The target was the Hpt protein from Pseudodesulfovibrio.

Target sequence: MKRFQVMIDADLQPILPRYFEIRWEELRQMEEAAGKGDGEMLRTLGHRLKGTGSSYGFRRLTELGAAIEDAGQAVDIKGAAGLIAEVRQYLEHVDIIFGSQD

Starting nanobody, numbered sequentially along the chain: EVQLVESGGGVVQPGGSLRLSCAASGFTIGGYLTYWYRQAAGIERELIAAIDNEAKPIYVDSVKGRFTISRDNSENTMYLQMNSLRAEDTGLYYCATGFGYDGTFLKKYWGQGTLVTVSS

All structures and outcomes described here were computed, and none was measured.

The first variant combined A50Y in CDR2 with F99N and K107S in CDR3. Ala50 had grazed target Ile15 and Tyr56, Phe99 had rested against target Gln101, and Lys107 had no stable contact. The variant was predicted to bind less avidly than the starting baseline. It gave no reliable pose, and the loss could not be assigned to any one change.

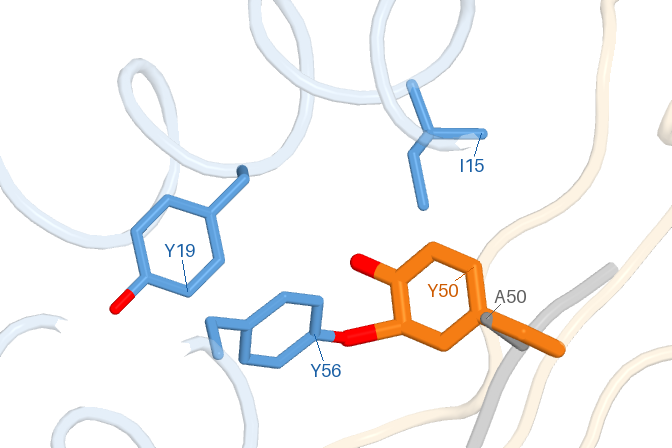
A50Y is shown with the old side chain gray, the new one orange, and target Ile15, Tyr19 and Tyr56 blue. In every panel, a dashed line is a polar contact in that particular model; the discussion ignores those that don't recur across predictions.

G98L replaced a CDR3 glycine that had no lasting contact with the target. Predicted binding improved greatly, and the variant became the baseline. Leu98 lay against target Asp9 and Leu12, probably filling space that glycine had left empty. The pose shifted, and target Asp11 exchanged binder Tyr37 for Tyr35 and Arg45 as partners.

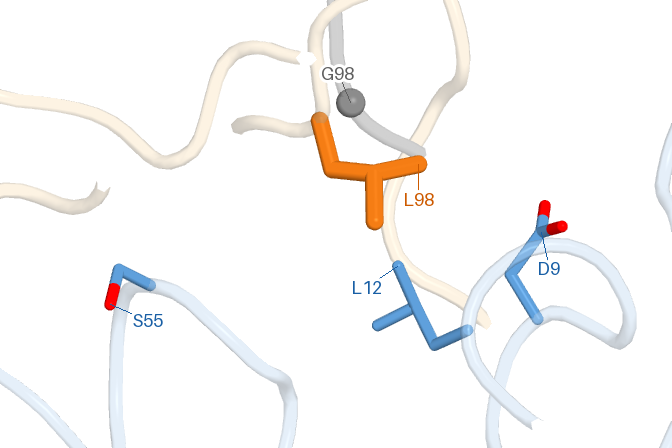
G98L is shown with target Asp9, Leu12 and Ser55.

L33V, I58W and L106G altered one residue in each CDR. On the target, Leu12, Ser55 and Tyr56 had met binder Leu33, Ile15 and Arg18 had met binder Ile58, and Tyr56 and Gly57 had met binder Leu106. Computed affinity held roughly steady, and the baseline was kept. Val33 retained target Leu12 and Tyr56, Trp58 lay on target Pro14 and Ile15, and Gly106 only brushed target Gln101. Gains and losses may have cancelled.

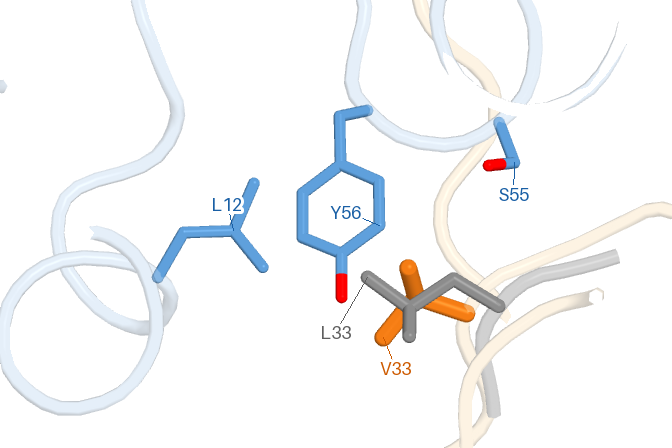
L33V is shown with target Leu12, Ser55 and Tyr56.

F105T removed a CDR3 ring that had lain across target Met7, Ile8, Gly99 and Gln101. The variant was expected to lose much affinity. Thr105 found no stable partner, suggesting that in this pose a small polar side chain could not replace the ring's broad contact with the target's strands.

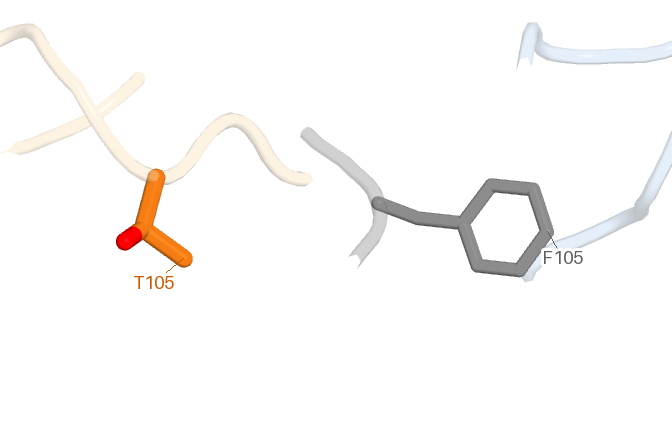
F105T is shown with the old binder laid onto the new pose and no target residue near enough to draw.

K108S replaced a CDR3 lysine that had formed salt bridges with target Asp9, Asp11 and Asp102 and a hydrogen bond with target Ser100. The variant was predicted to bind far less avidly than the baseline. Ser108 hydrogen-bonded to target Asp9, but a short neutral residue was apparently a poor substitute for a positive charge among three carboxylates.

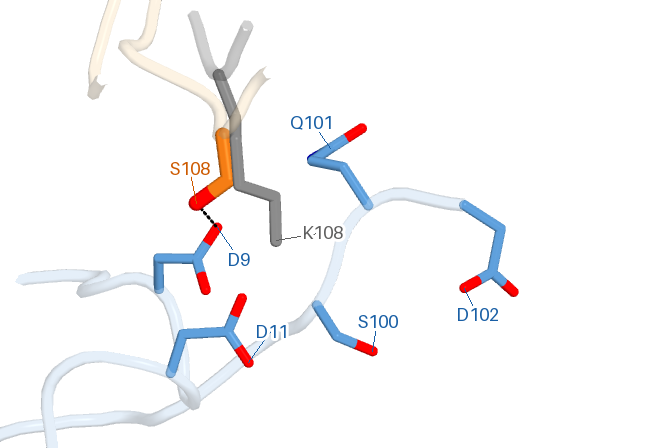
K108S is shown with target Asp9, Asp11, Ser100 and Asp102.

L98T, F105N and K107Q were made together in CDR3. Leu98 had contacted target Asp9 and Leu12, Phe105 had covered the patch around target Met7, and Lys107 had skimmed target Gln101. With these changes, modelled binding declined sharply. No dependable pose emerged. Losing two hydrophobic side chains was a plausible cause, though the three effects could not be separated.

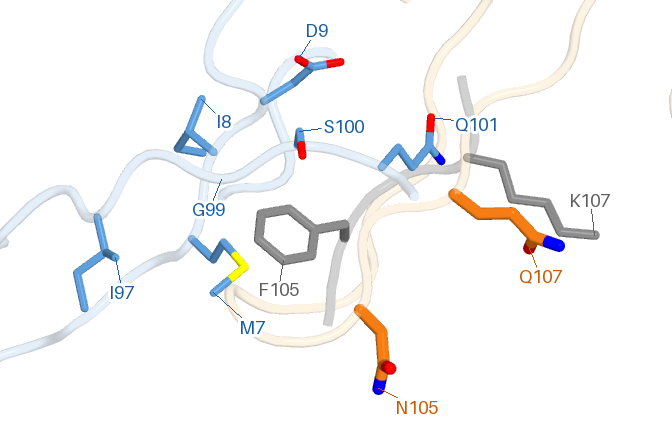
F105N and K107Q are shown with target Met7, Ile8, Gly99 and Gln101.

Y101R replaced a CDR3 tyrosine that had hydrogen-bonded to the backbone of target Gly57 and leaned on target Arg59. Predicted affinity went down steeply. Arg101 held no contact, perhaps because target Arg59 repelled it, and binder Phe105 came away from target Met7 and Ile8.

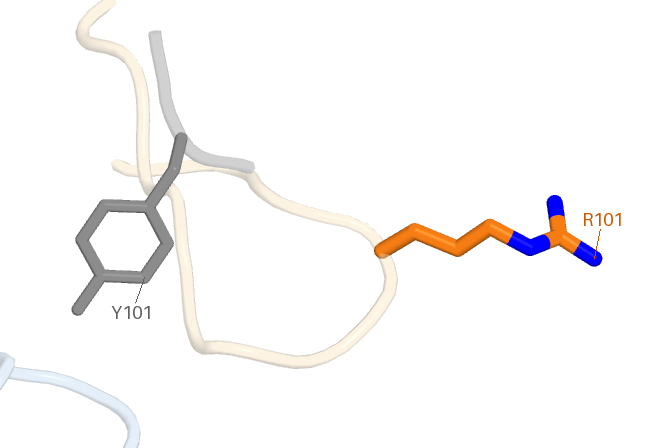
Y101R is shown with the old binder laid onto the new pose and no target residue near enough to draw.

L106S changed the CDR3 leucine lying against target Tyr56 and Gly57. The variant was expected to lose affinity. Ser106 made a backbone hydrogen bond to target Gln101, while binder Leu98 parted from target Leu12. Lost nonpolar contact may have mattered, although glycine here had been tolerated alongside two other changes.

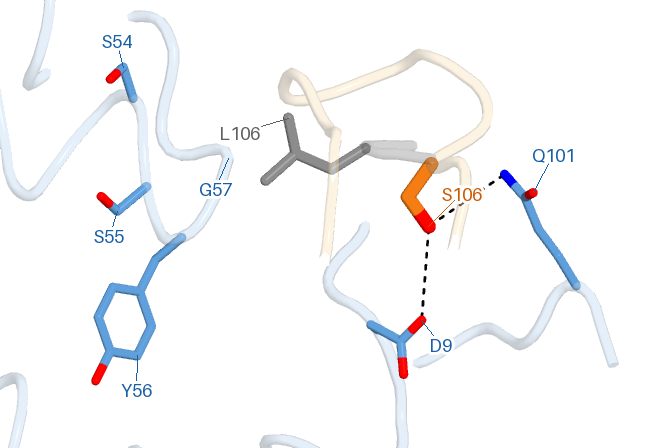
L106S is shown with target Tyr56, Gly57 and Gln101.

E54D shortened a CDR2 glutamate that had lain against target Arg48 and formed a salt bridge with it. The variant was predicted to bind less avidly than the baseline. Asp54 still touched that arginine but made no salt bridge, probably because its carboxylate fell one methylene short.

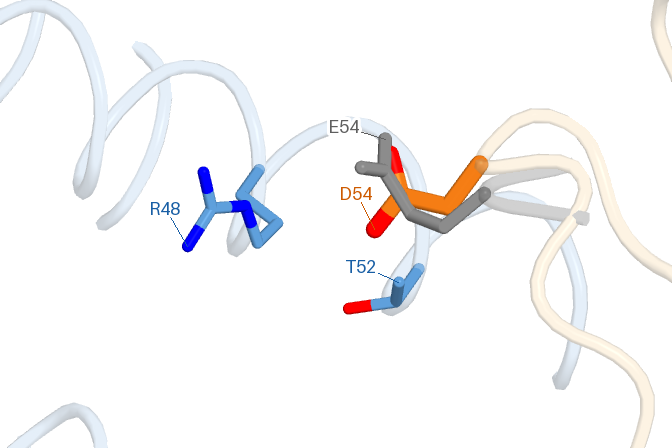
E54D is shown with target Arg48 and Thr52.

G100I added a side chain at a CDR3 position that had made no persistent contact. Predicted binding improved, and the change joined G98L in the baseline. Ile100 only lightly touched target Ser54 through Gly57, but the pose shifted. Binder Tyr35 and Tyr37 regained hydrogen bonds to target Asp9 and Asp11, respectively, while binder Arg45 lost its salt bridge to Asp11. The benefit may therefore have come from reseating the nanobody.

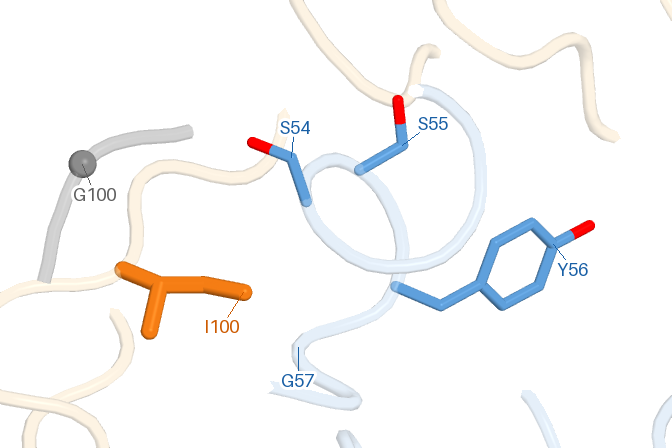
G100I is shown with target Ser54, Ser55, Tyr56 and Gly57.

T104D replaced a CDR3 threonine that had just reached target Met7. Computed affinity went down greatly. Asp104 had no stable partner, and binder Tyr37 lost its hold on target Asp11. An added negative charge may have disturbed the loop, but the local contacts did not explain so large an effect.

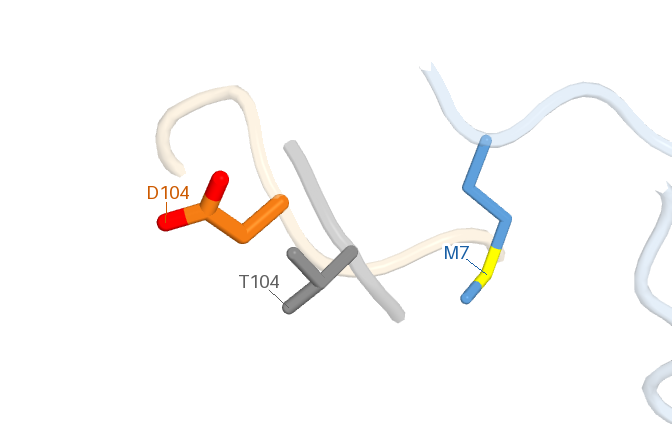
T104D is shown with target Met7.

L33F enlarged the CDR1 leucine nestled among target Leu12, Ser55 and Tyr56. The variant was expected to lose a great deal of affinity. It could not be placed reliably on the target. Since the smaller valine had been tolerated in combination, the ring was probably too bulky for the site.

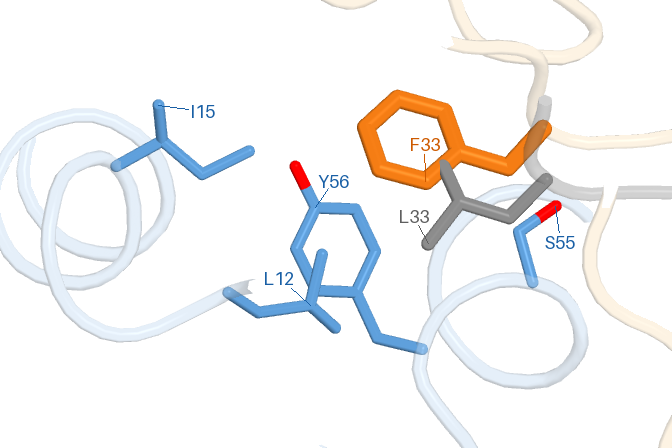
L33F is shown with target Leu12, Ile15, Ser55 and Tyr56.

K108H changed the lysine that, in this baseline, formed salt bridges with target Asp9 and Asp11. The variant was predicted to bind far less avidly. His108 hydrogen-bonded to both aspartates, but histidine is mostly uncharged at neutral pH, which again pointed to a need for positive charge.

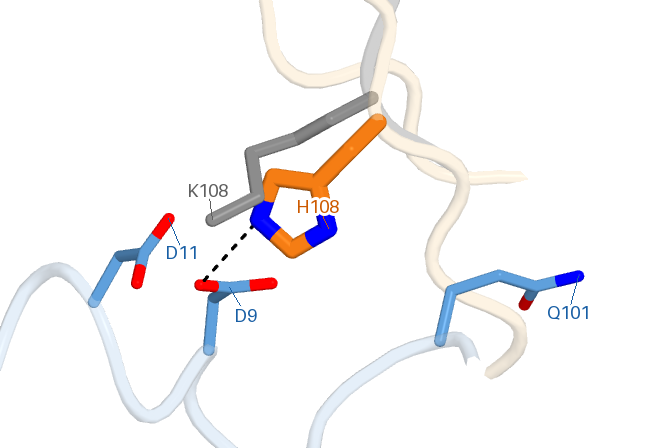
K108H is shown with target Asp9, Asp11 and Gln101.

K108Q put an amide in place of the same lysine, the partner of target Asp9 and Asp11. When it was introduced, modelled binding declined sharply. Gln108 kept no lasting contact, so a fairly long polar side chain seemed no more able than serine or histidine to stand in for the charge.

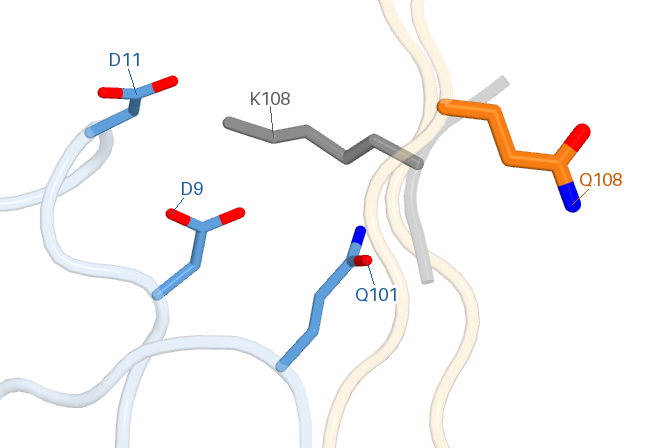
K108Q is shown with target Asp9, Asp11 and Gln101.

K56E in CDR2 was combined with T104V and F105S in CDR3. Lys56 had sat near the like charge of target Arg48, Thr104 had grazed target Met7, and Phe105 no longer had a stable contact in this baseline. Predicted affinity went up, and all three changes were carried forward. Glu56 formed salt bridges with target Arg23 and Arg48 and lay against target Ile22, although it also approached the like charge of target Glu26. Val104 still grazed target Met7, and Ser105 remained free. Charge reversal was the likeliest source of the gain, but no variant isolated it. The ring at 105 had probably become dispensable once it left the target.

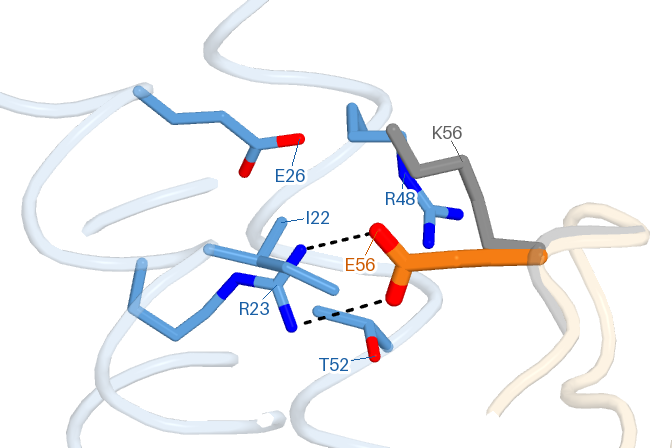
K56E is shown with target Ile22, Arg23, Glu26 and Arg48.

Y35K in CDR1 was combined with E56V and I58V in CDR2. Tyr35 had engaged target Asp9 and Leu12, Glu56 had paired with target Arg23 and Arg48, and Ile58 had covered target Ile15, Arg18, Tyr19 and Ile22. The variant was expected to lose much affinity. Lys35 formed a salt bridge with target Asp9, but Val56 only brushed target Ile22, and Val58 kept just target Ile15 and Arg18. The new ion pair apparently could not offset the combined loss of packing and salt bridges.

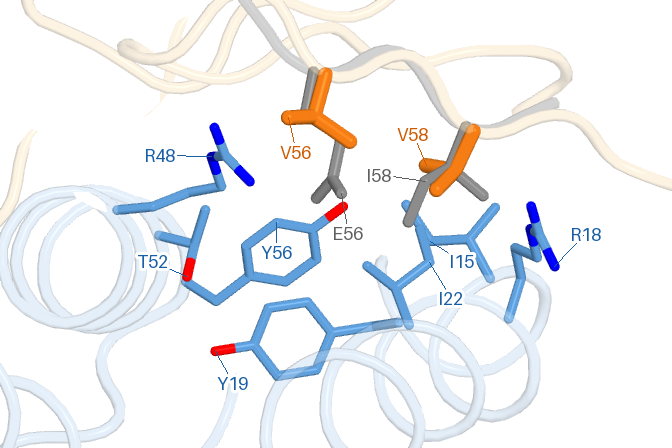
I58V and E56V are shown with target Ile15, Arg18, Tyr19, Ile22 and Arg48.

A50V enlarged the CDR2 alanine that had lightly touched target Ile15 and Tyr56. The variant was predicted to bind less avidly than the baseline. Val50 pressed against target Ile15, while binder Asn53 lost its backbone hydrogen bond to target Ser55 and binder Glu56 switched from target Arg23 to Arg18. The extra bulk may have displaced the loop.

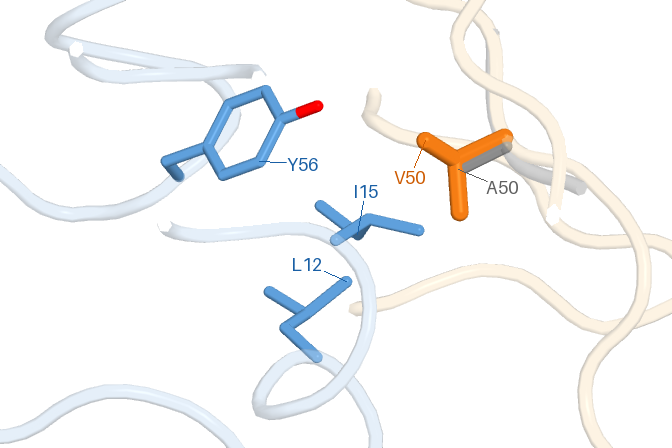
A50V is shown with target Leu12, Ile15 and Tyr56.

The best design carried K56E, G98L, G100I, T104V and F105S. It was predicted to bind far better than the starting nanobody, with a confidently modelled interface.

Final sequence: EVQLVESGGGVVQPGGSLRLSCAASGFTIGGYLTYWYRQAAGIERELIAAIDNEAEPIYVDSVKGRFTISRDNSENTMYLQMNSLRAEDTGLYYCATLFIYDGVSLKKYWGQGTLVTVSS

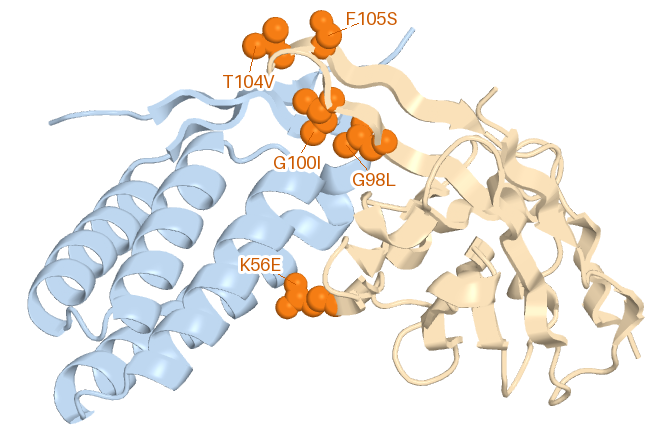
The final complex is shown with the target pale blue, the binder pale orange, and the side chains that differ from the start as orange spheres.

Overall, the predictions favored a binder that covered the target's nonpolar helical surface and matched the charges around it. Binder Leu33, Leu47 and Ile58 supplied the packing against target Leu12, Ile15, Tyr19, Ile22 and Tyr56. The acidic target residues Asp9 and Asp11 were best served by lysine at binder position 108, supported by hydrogen bonds from Tyr35 and Tyr37. The basic target residues Arg23 and Arg48 suited an acidic CDR2, with Asp52, Glu56 and glutamate in preference to aspartate at 54.

In CDR3, the predictions favored leucine at 98 and isoleucine at 100 over glycine, perhaps partly for their effect on the pose, and favored keeping Tyr101 and Leu106. An aromatic residue at 105 appeared to matter only while it reached the target. The predictions argued against neutral residues at 108, added bulk at 33 or 50, arginine at 101 and aspartate at 104.